Substitutions in a minibinder against MraZ

The target was the division/cell wall cluster transcriptional repressor MraZ from Brachymonas.

Target sequence: MLLEGASTIAVDAKGRIAIPARYRDDLEQVCEGKLHITRHFREDCLLLFPENEWVTFRTMVAAWPNSAAWQKRRILGNAMPVELDTASRILLSPDLREEVQMGREAKIIGNGSHFEIWDLALFKAKDAASMQQPDPEFLDNLSF

Starting binder sequence: SRAAEEAARRYLRLFERIMSEYGEYLNEEEKRFLYRWYNLFLRTGTREALRLFMYAVDMAIFLIEEAMKARARQ

Folding the sequences together gives this model.
């Protein structure tokens, strides 16, 4: 399953988001609507994995070097299972919403094996800044 | 698929170049960790190994950036 595309979605008063309907059949078929959520180790966004993809990712995170101990803590310490309800919604805990400054609108983005979920205003600010400033200089010195 | 194979080749080249030109910013434990996932993908070629390798490349970039920032502060 290759997750792609982006959508703006609402965060309801209870902290639920509806996963766009176009993903539902694939998520039911591949992982029976069972997912895992955490925060990114660096960016202020959430990562939402189909359960089978979470198992793969967690294996690598468990092996992270000691110098990445804080990053590992962010991933594993914030990780929790979530499940699609009949309306294709998942619940974002208050703690996770605080971690990424989640407001009433979110941007959900397919990123291959998982989704990224951003507060919409933060996403727009990050996107605008990346267009105004180049990538880290050392990446520009590498041939692509 | 062809797209997945092309992405894999780009990530392999990117990683090899990053390590060749900026590997000095990493300690031996960090290098062993990163090469573990690179070598796993080279040996197996599986979709799961590719995903693990791609995550390792993201970590390599992060670790190098942090080391460069630390040197700049000194």
């Amino acid at each position: 399953m290759l997750l792609e595309g982006a959508s703006t979605i609402a965060v309801d008063a209870k902290g639920r988001i509806a996963i766009p309907a176009r993903y539902r059949d694939d998520l039911e078929q591949v992982c029976e609507g069972k997912l895992h959520i955490t925060r990114h180790f660096r960016e202020d966004c959430l990562l939402l994995f189909p359960e089978n993809e979470w198992v793969t990712f967690r294996t690598m995170v468990a092996a992270w070097p000691n110098s990445a101990a804080w990053q590992k803590r962010r991933i594993l310490g914030n990780a929790m299972p979530v499940e699609l309800d009949t309306a294709s919604r998942i619940l974002l805990s208050p703690d996770l919403r605080e971690e990424v400054q989640m407001g009433r609108e979110a941007k959900i983005i397919g990123n291959g094996s998982h989704f990224e979920i951003w507060d919409l205003a933060l996403f727009k600010a990050k996107d605008a800044a990346s267009m105004q400033q180049p990538d880290p200089e050392f990446l520009d010195n590498l041939s692509f | 698929s062809r797209a997945a194979e092309e992405a894999a080749r780009r990530y392999l080249r990117l990683f090899e170049r990053i390590m060749s030109e900026y590997g000095e910013y990493l300690n031996e434990e960090e290098k062993r960790f990163l090469y573990r996932w690179y070598n796993l993908f080279l040996r197996t070629g599986t979709r799961e190994a590719l995903r693990l390798f791609m995550y390792a490349v993201d970590m390599a970039i992060f670790l190098i950036e942090e080391a460069m920032k630390a040197r700049a502060r000194q």

All structures and binding effects described here were computed, and none was observed experimentally.

1. F33M/R51H/I64Y reduced predicted binding relative to the starting design, the initial template (the best design so far). Binder Met33 lost the phenylalanine's contacts with target Met60 and Ala63, His51 traded a salt bridge to target Glu53 for a hydrogen bond to target Ser113, and Tyr64 left target Phe138. The binder also shifted, and no single substitution could be blamed.

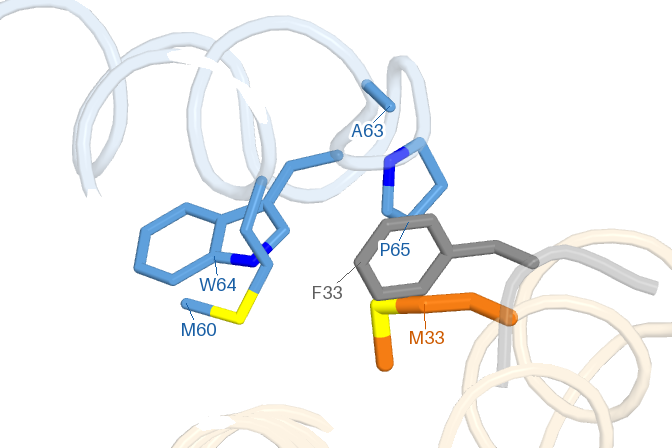
F33M beside target Met60, Ala63, Trp64 and Pro65, with the old side chain gray, the new one orange and target residues blue. Throughout, dashed lines are the polar contacts of just the one model drawn; the text counts only contacts that most of the models share.

2. With E29Y/W37L/I61F, predicted binding fell sharply. In the template, binder Glu29 hydrogen-bonded to the backbone of target Asn66, Trp37 lay against target Met60, and Ile61 met target Phe138 and Leu139. The variant could not be placed reliably, leaving its contacts unknown.

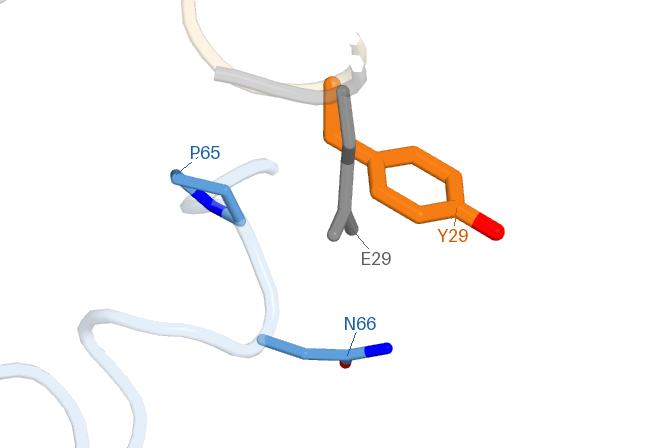
E29Y near target Pro65 and Asn66, with the variant overlaid on the template's pose.

3. R47E/L52V, in binder helix 3, was expected to reduce affinity. Neither residue at position 47 made steady contact. Val52 kept target Met60 but no longer reached Thr56, and some distant contacts disappeared. Either the shorter side chain or the charge reversal could have contributed.

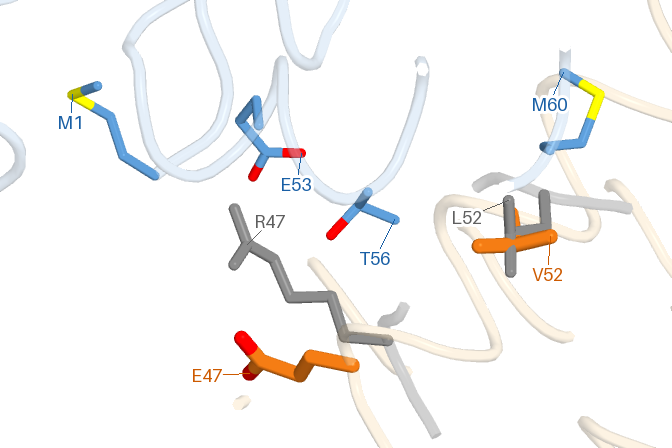
L52V and R47E with target Met1, Glu53, Thr56 and Met60.

4. L52K alone greatly reduced predicted binding. The lysine retained target Met60 but lost Thr56, while binder Glu30 stopped resting against target Ser67. Putting a charge beside a nonpolar methionine, with less packing in return, was a plausible cost.

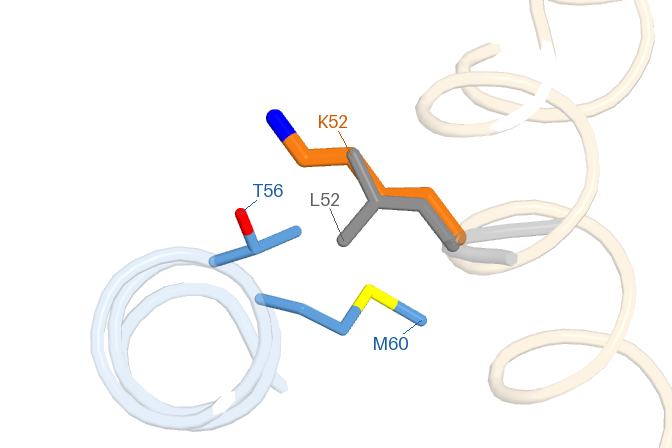
L52K beside target Thr56 and Met60.

5. W37F, in binder helix 2, improved predicted binding and gave the new template. The tryptophan had touched target Met60, whereas phenylalanine also reached Ala63. The smaller ring may have fitted this nonpolar helix surface better, although binder Glu30 again lost its packing against target Ser67.

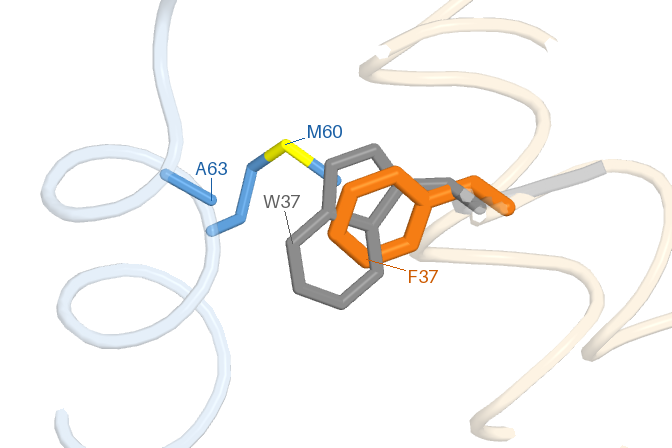
W37F beside target Met60 and Ala63.

6. F62L/E65R was expected to reduce affinity substantially, and it yielded no dependable binding geometry. Binder Phe62 had contacted target Phe41, Arg42 and Gln71, and binder Glu65 had formed a salt bridge with that arginine. Loss of the ring and repulsion between positive charges were both possible causes.

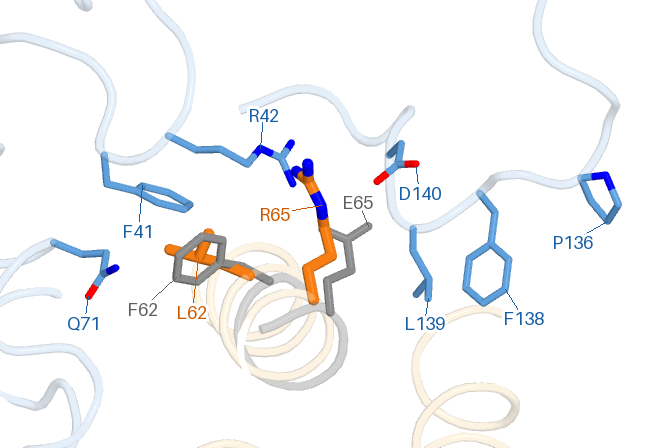
F62L and E65R with target Phe41, Arg42, Gln71 and nearby residues.

7. Predicted binding was reduced by R10T/E29S/I61V. Binder Ser29 only grazed target Pro65 and lacked the glutamate's hydrogen bond to target Asn66, perhaps for want of reach. Val61 kept target Phe138, and position 10, previously uninvolved, brushed target Phe144. Binder Arg17 also lost target Leu142.

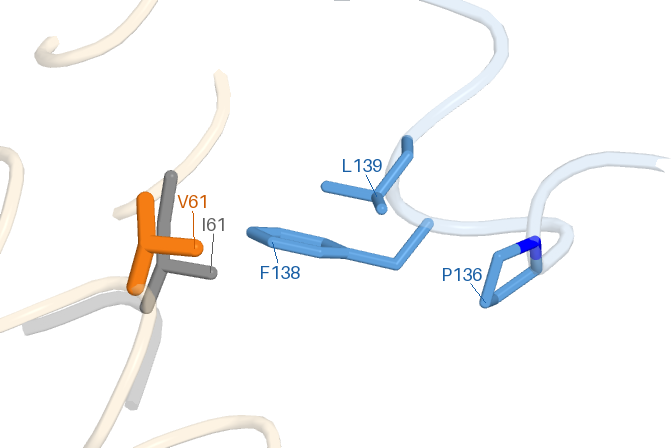
I61V near target Pro136, Phe138 and Leu139.

8. F33Y/R51A/I64V strongly reduced predicted binding. Binder Tyr33 gained a hydrogen bond to target Trp64 but lost Met60, while Val64 still met target Phe138. Ala51 gave up target Ser113 and the salt bridge to Glu53, which paired with binder Arg47 instead. The new polar contacts apparently did not offset the losses.

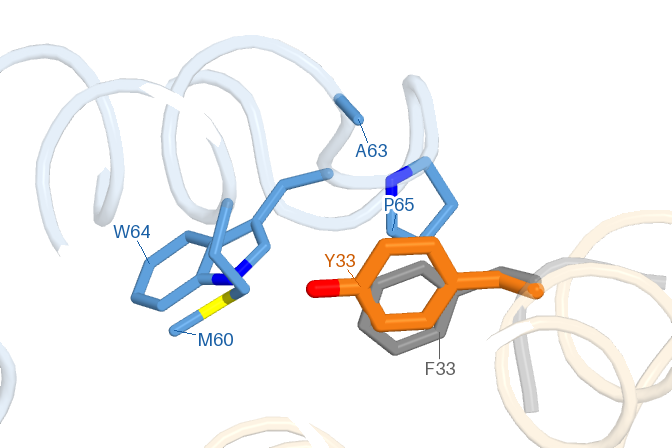
F33Y among target Met60, Ala63, Trp64 and Pro65.

9. F33I by itself was expected to reduce affinity greatly, and the binder's placement became uncertain. Binder Phe33 had spanned target Met60, Ala63, Trp64 and Pro65, where a helix gives way to a loop. A shorter, branched side chain probably could not cover this surface as the flat ring had.

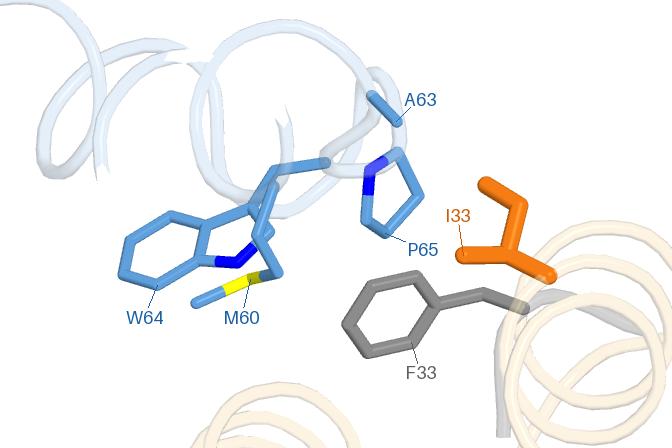
F33I with target Met60, Ala63, Trp64 and Pro65.

10. Under E29G/E48T/Y55H, predicted binding was much reduced. Binder Gly29 lost target Pro65 and Asn66, and Thr48 merely skimmed target Thr56, to which the glutamate had hydrogen-bonded. His55 stayed against target Phe57 and Met60 but lacked the tyrosine's hydrogen bonds to target Ser113 and His114. Shorter side chains thus shed polar contacts at several sites, whose effects could not be separated.

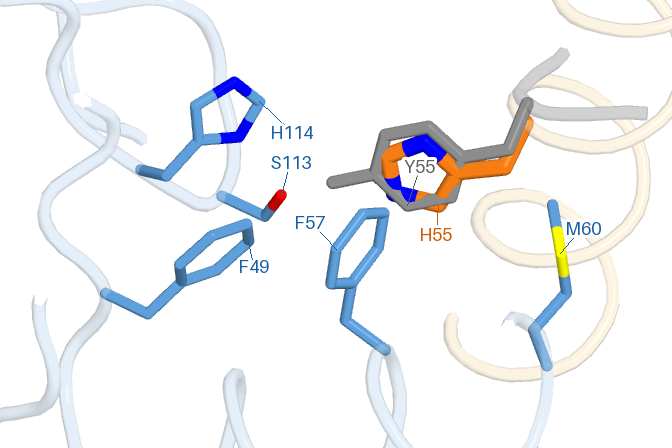
Y55H among target Phe49, Phe57, Met60, Ser113 and His114.

11. L52K, now on the template carrying W37F, reduced predicted binding. Lysine contacted target Thr56 and Met60 just as leucine had, so the contacts did not explain the result.

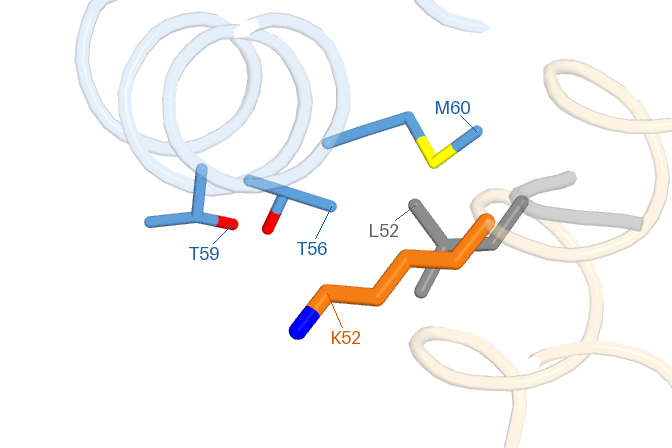
L52K near target Thr56, Thr59 and Met60.

12. F33Y/E48L/L63A was expected to reduce affinity markedly. It altered the binder ring facing target Trp64, removed the carboxylate bonded to target Thr56, and shortened a leucine that had touched target Ser67. No trustworthy arrangement emerged to suggest which change mattered most.

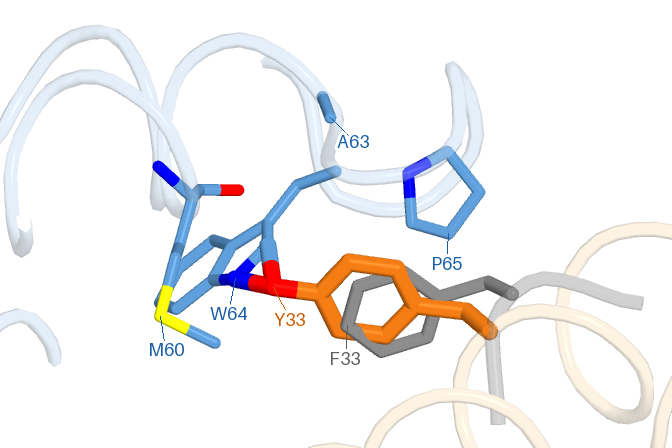
F33Y beside target Met60, Ala63, Trp64 and Pro65.

13. L52K/F62Y was expected to enhance affinity, and both substitutions entered the template. Binder Tyr62 preserved the ring's contacts with target Phe41, Arg42 and Gln71 and added a hydrogen bond to Gln71. Lys52 reached target Thr59 as well as Thr56 and Met60. Since L52K alone had been unfavorable on the same template, the gain pointed to F62Y, at least alongside the lysine, probably through its hydroxyl.

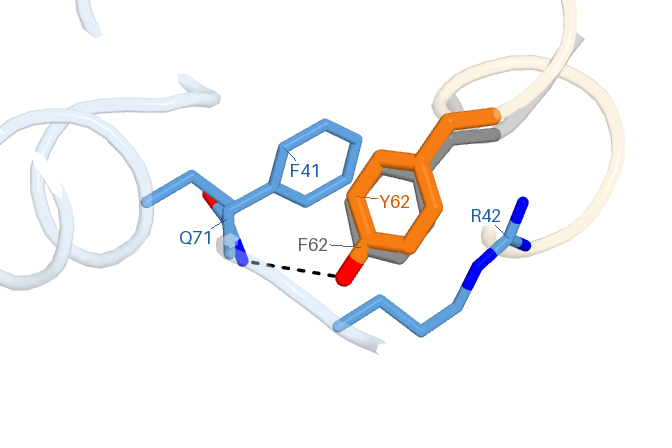
F62Y with target Phe41, Arg42 and Gln71.

14. M59F reduced predicted binding. Phenylalanine met the same target residues as methionine: Phe41, Trp64 and Ala68. Elsewhere, binder Lys69 came close to target Arg42, a possible source of repulsion, but the local contacts offered no explanation.

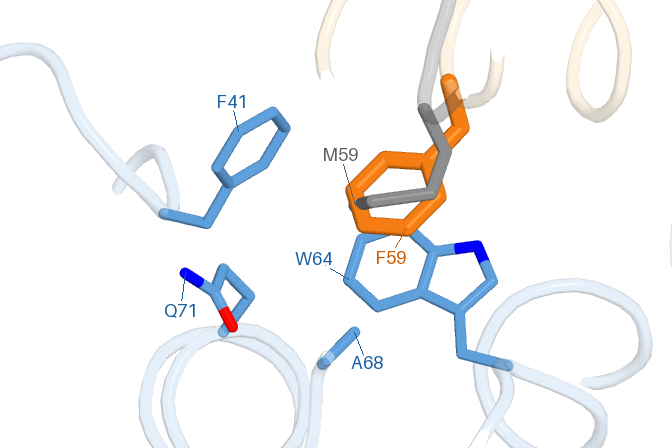
M59F among target Phe41, Trp64, Ala68 and Gln71.

15. With I61M, predicted binding declined. Binder Ile61 had touched target Phe138 and Leu142, while methionine kept only Phe138. The more flexible side chain may have supported the target's nonpolar C-terminal loop less well.

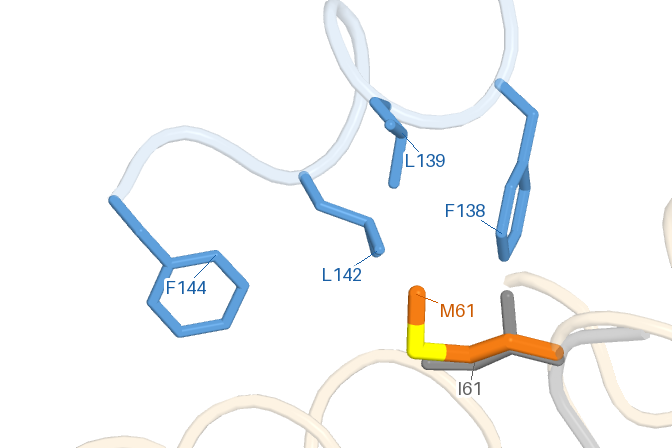
I61M near target Phe138, Leu139, Leu142 and Phe144.

16. D58V/M59F/I61Y improved predicted binding and was carried forward. Binder Asp58 had lacked a steady partner, whereas Val58 met target Leu142, Ser143 and Phe144. Phe59 added target Gln71 and Phe144, Tyr61 added target Leu139, and binder Tyr55 also reached Phe144. Together they appeared to form a broader nonpolar bed for the target's C-terminal loop. M59F alone had been unfavorable, so the gain seemed to require one or both of its companions.

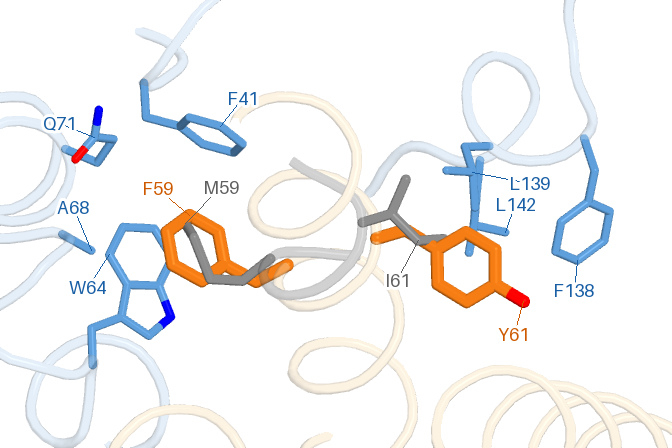
M59F and I61Y with target Phe41, Trp64, Ala68, Gln71, Phe138, Leu139 and Leu142.

17. Y22H/F37Y greatly reduced predicted binding. Binder His22 picked up target Phe138, where the tyrosine had made no steady contact, but Tyr37 kept only target Met60 and lost Ala63. Binder Tyr61 also lost target Leu139. A hydroxyl may have been ill suited to the nonpolar patch facing position 37, though neither substitution was tested alone.

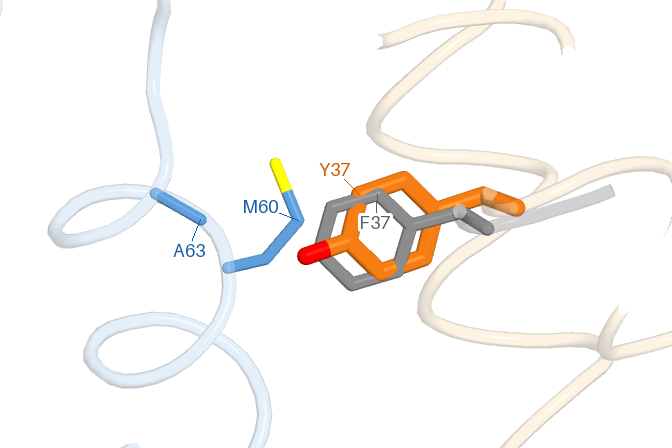
F37Y beside target Met60 and Ala63.

The best design was variant 16, which carried W37F/L52K/D58V/M59F/I61Y/F62Y. Its interface was modelled with confidence, and its predicted binding was greatly improved over the start.

Final binder sequence: SRAAEEAARRYLRLFERIMSEYGEYLNEEEKRFLYRFYNLFLRTGTREALRKFMYAVVFAYYLIEEAMKARARQ

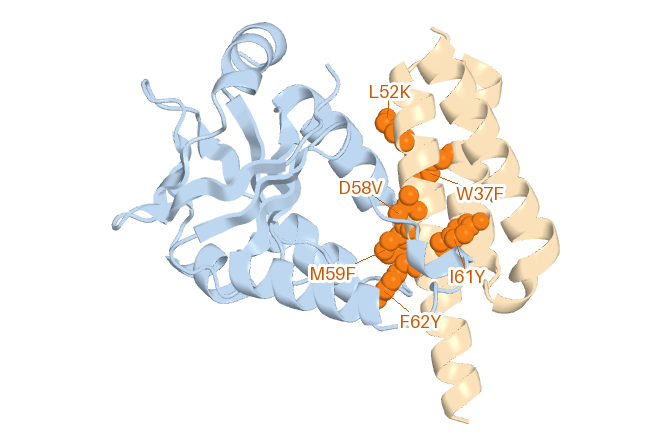
The final complex, with the target pale blue, the binder pale orange and side chains that differ from the start as orange spheres.

The predictions favored an aromatic core on binder helices 2 and 3, bordered by polar contacts. Phenylalanine was preferred at binder positions 33 and 37, against the target surface from Met60 to Pro65, and tyrosine at 62, hydrogen-bonded to target Gln71. Binder Val58, Phe59 and Tyr61 were favored as a group, engaging the target loop from Phe138 to Phe144. Lysine at 52 was tolerated alongside binder Tyr62, but leucine was preferred whenever they were compared directly.

The favored design also kept long polar side chains: binder Glu29 bonded to the backbone of target Asn66, Tyr55 to target Ser113, Arg51 to target Glu53, and Glu65 to target Arg42. Every variant replacing one of these reduced predicted binding, although each carried other substitutions too. The predictions argued against isoleucine at 33, methionine at 61, and L52K or M59F alone. Less directly, they disfavored tyrosine at 33 or 37 and positive charge near target Arg42.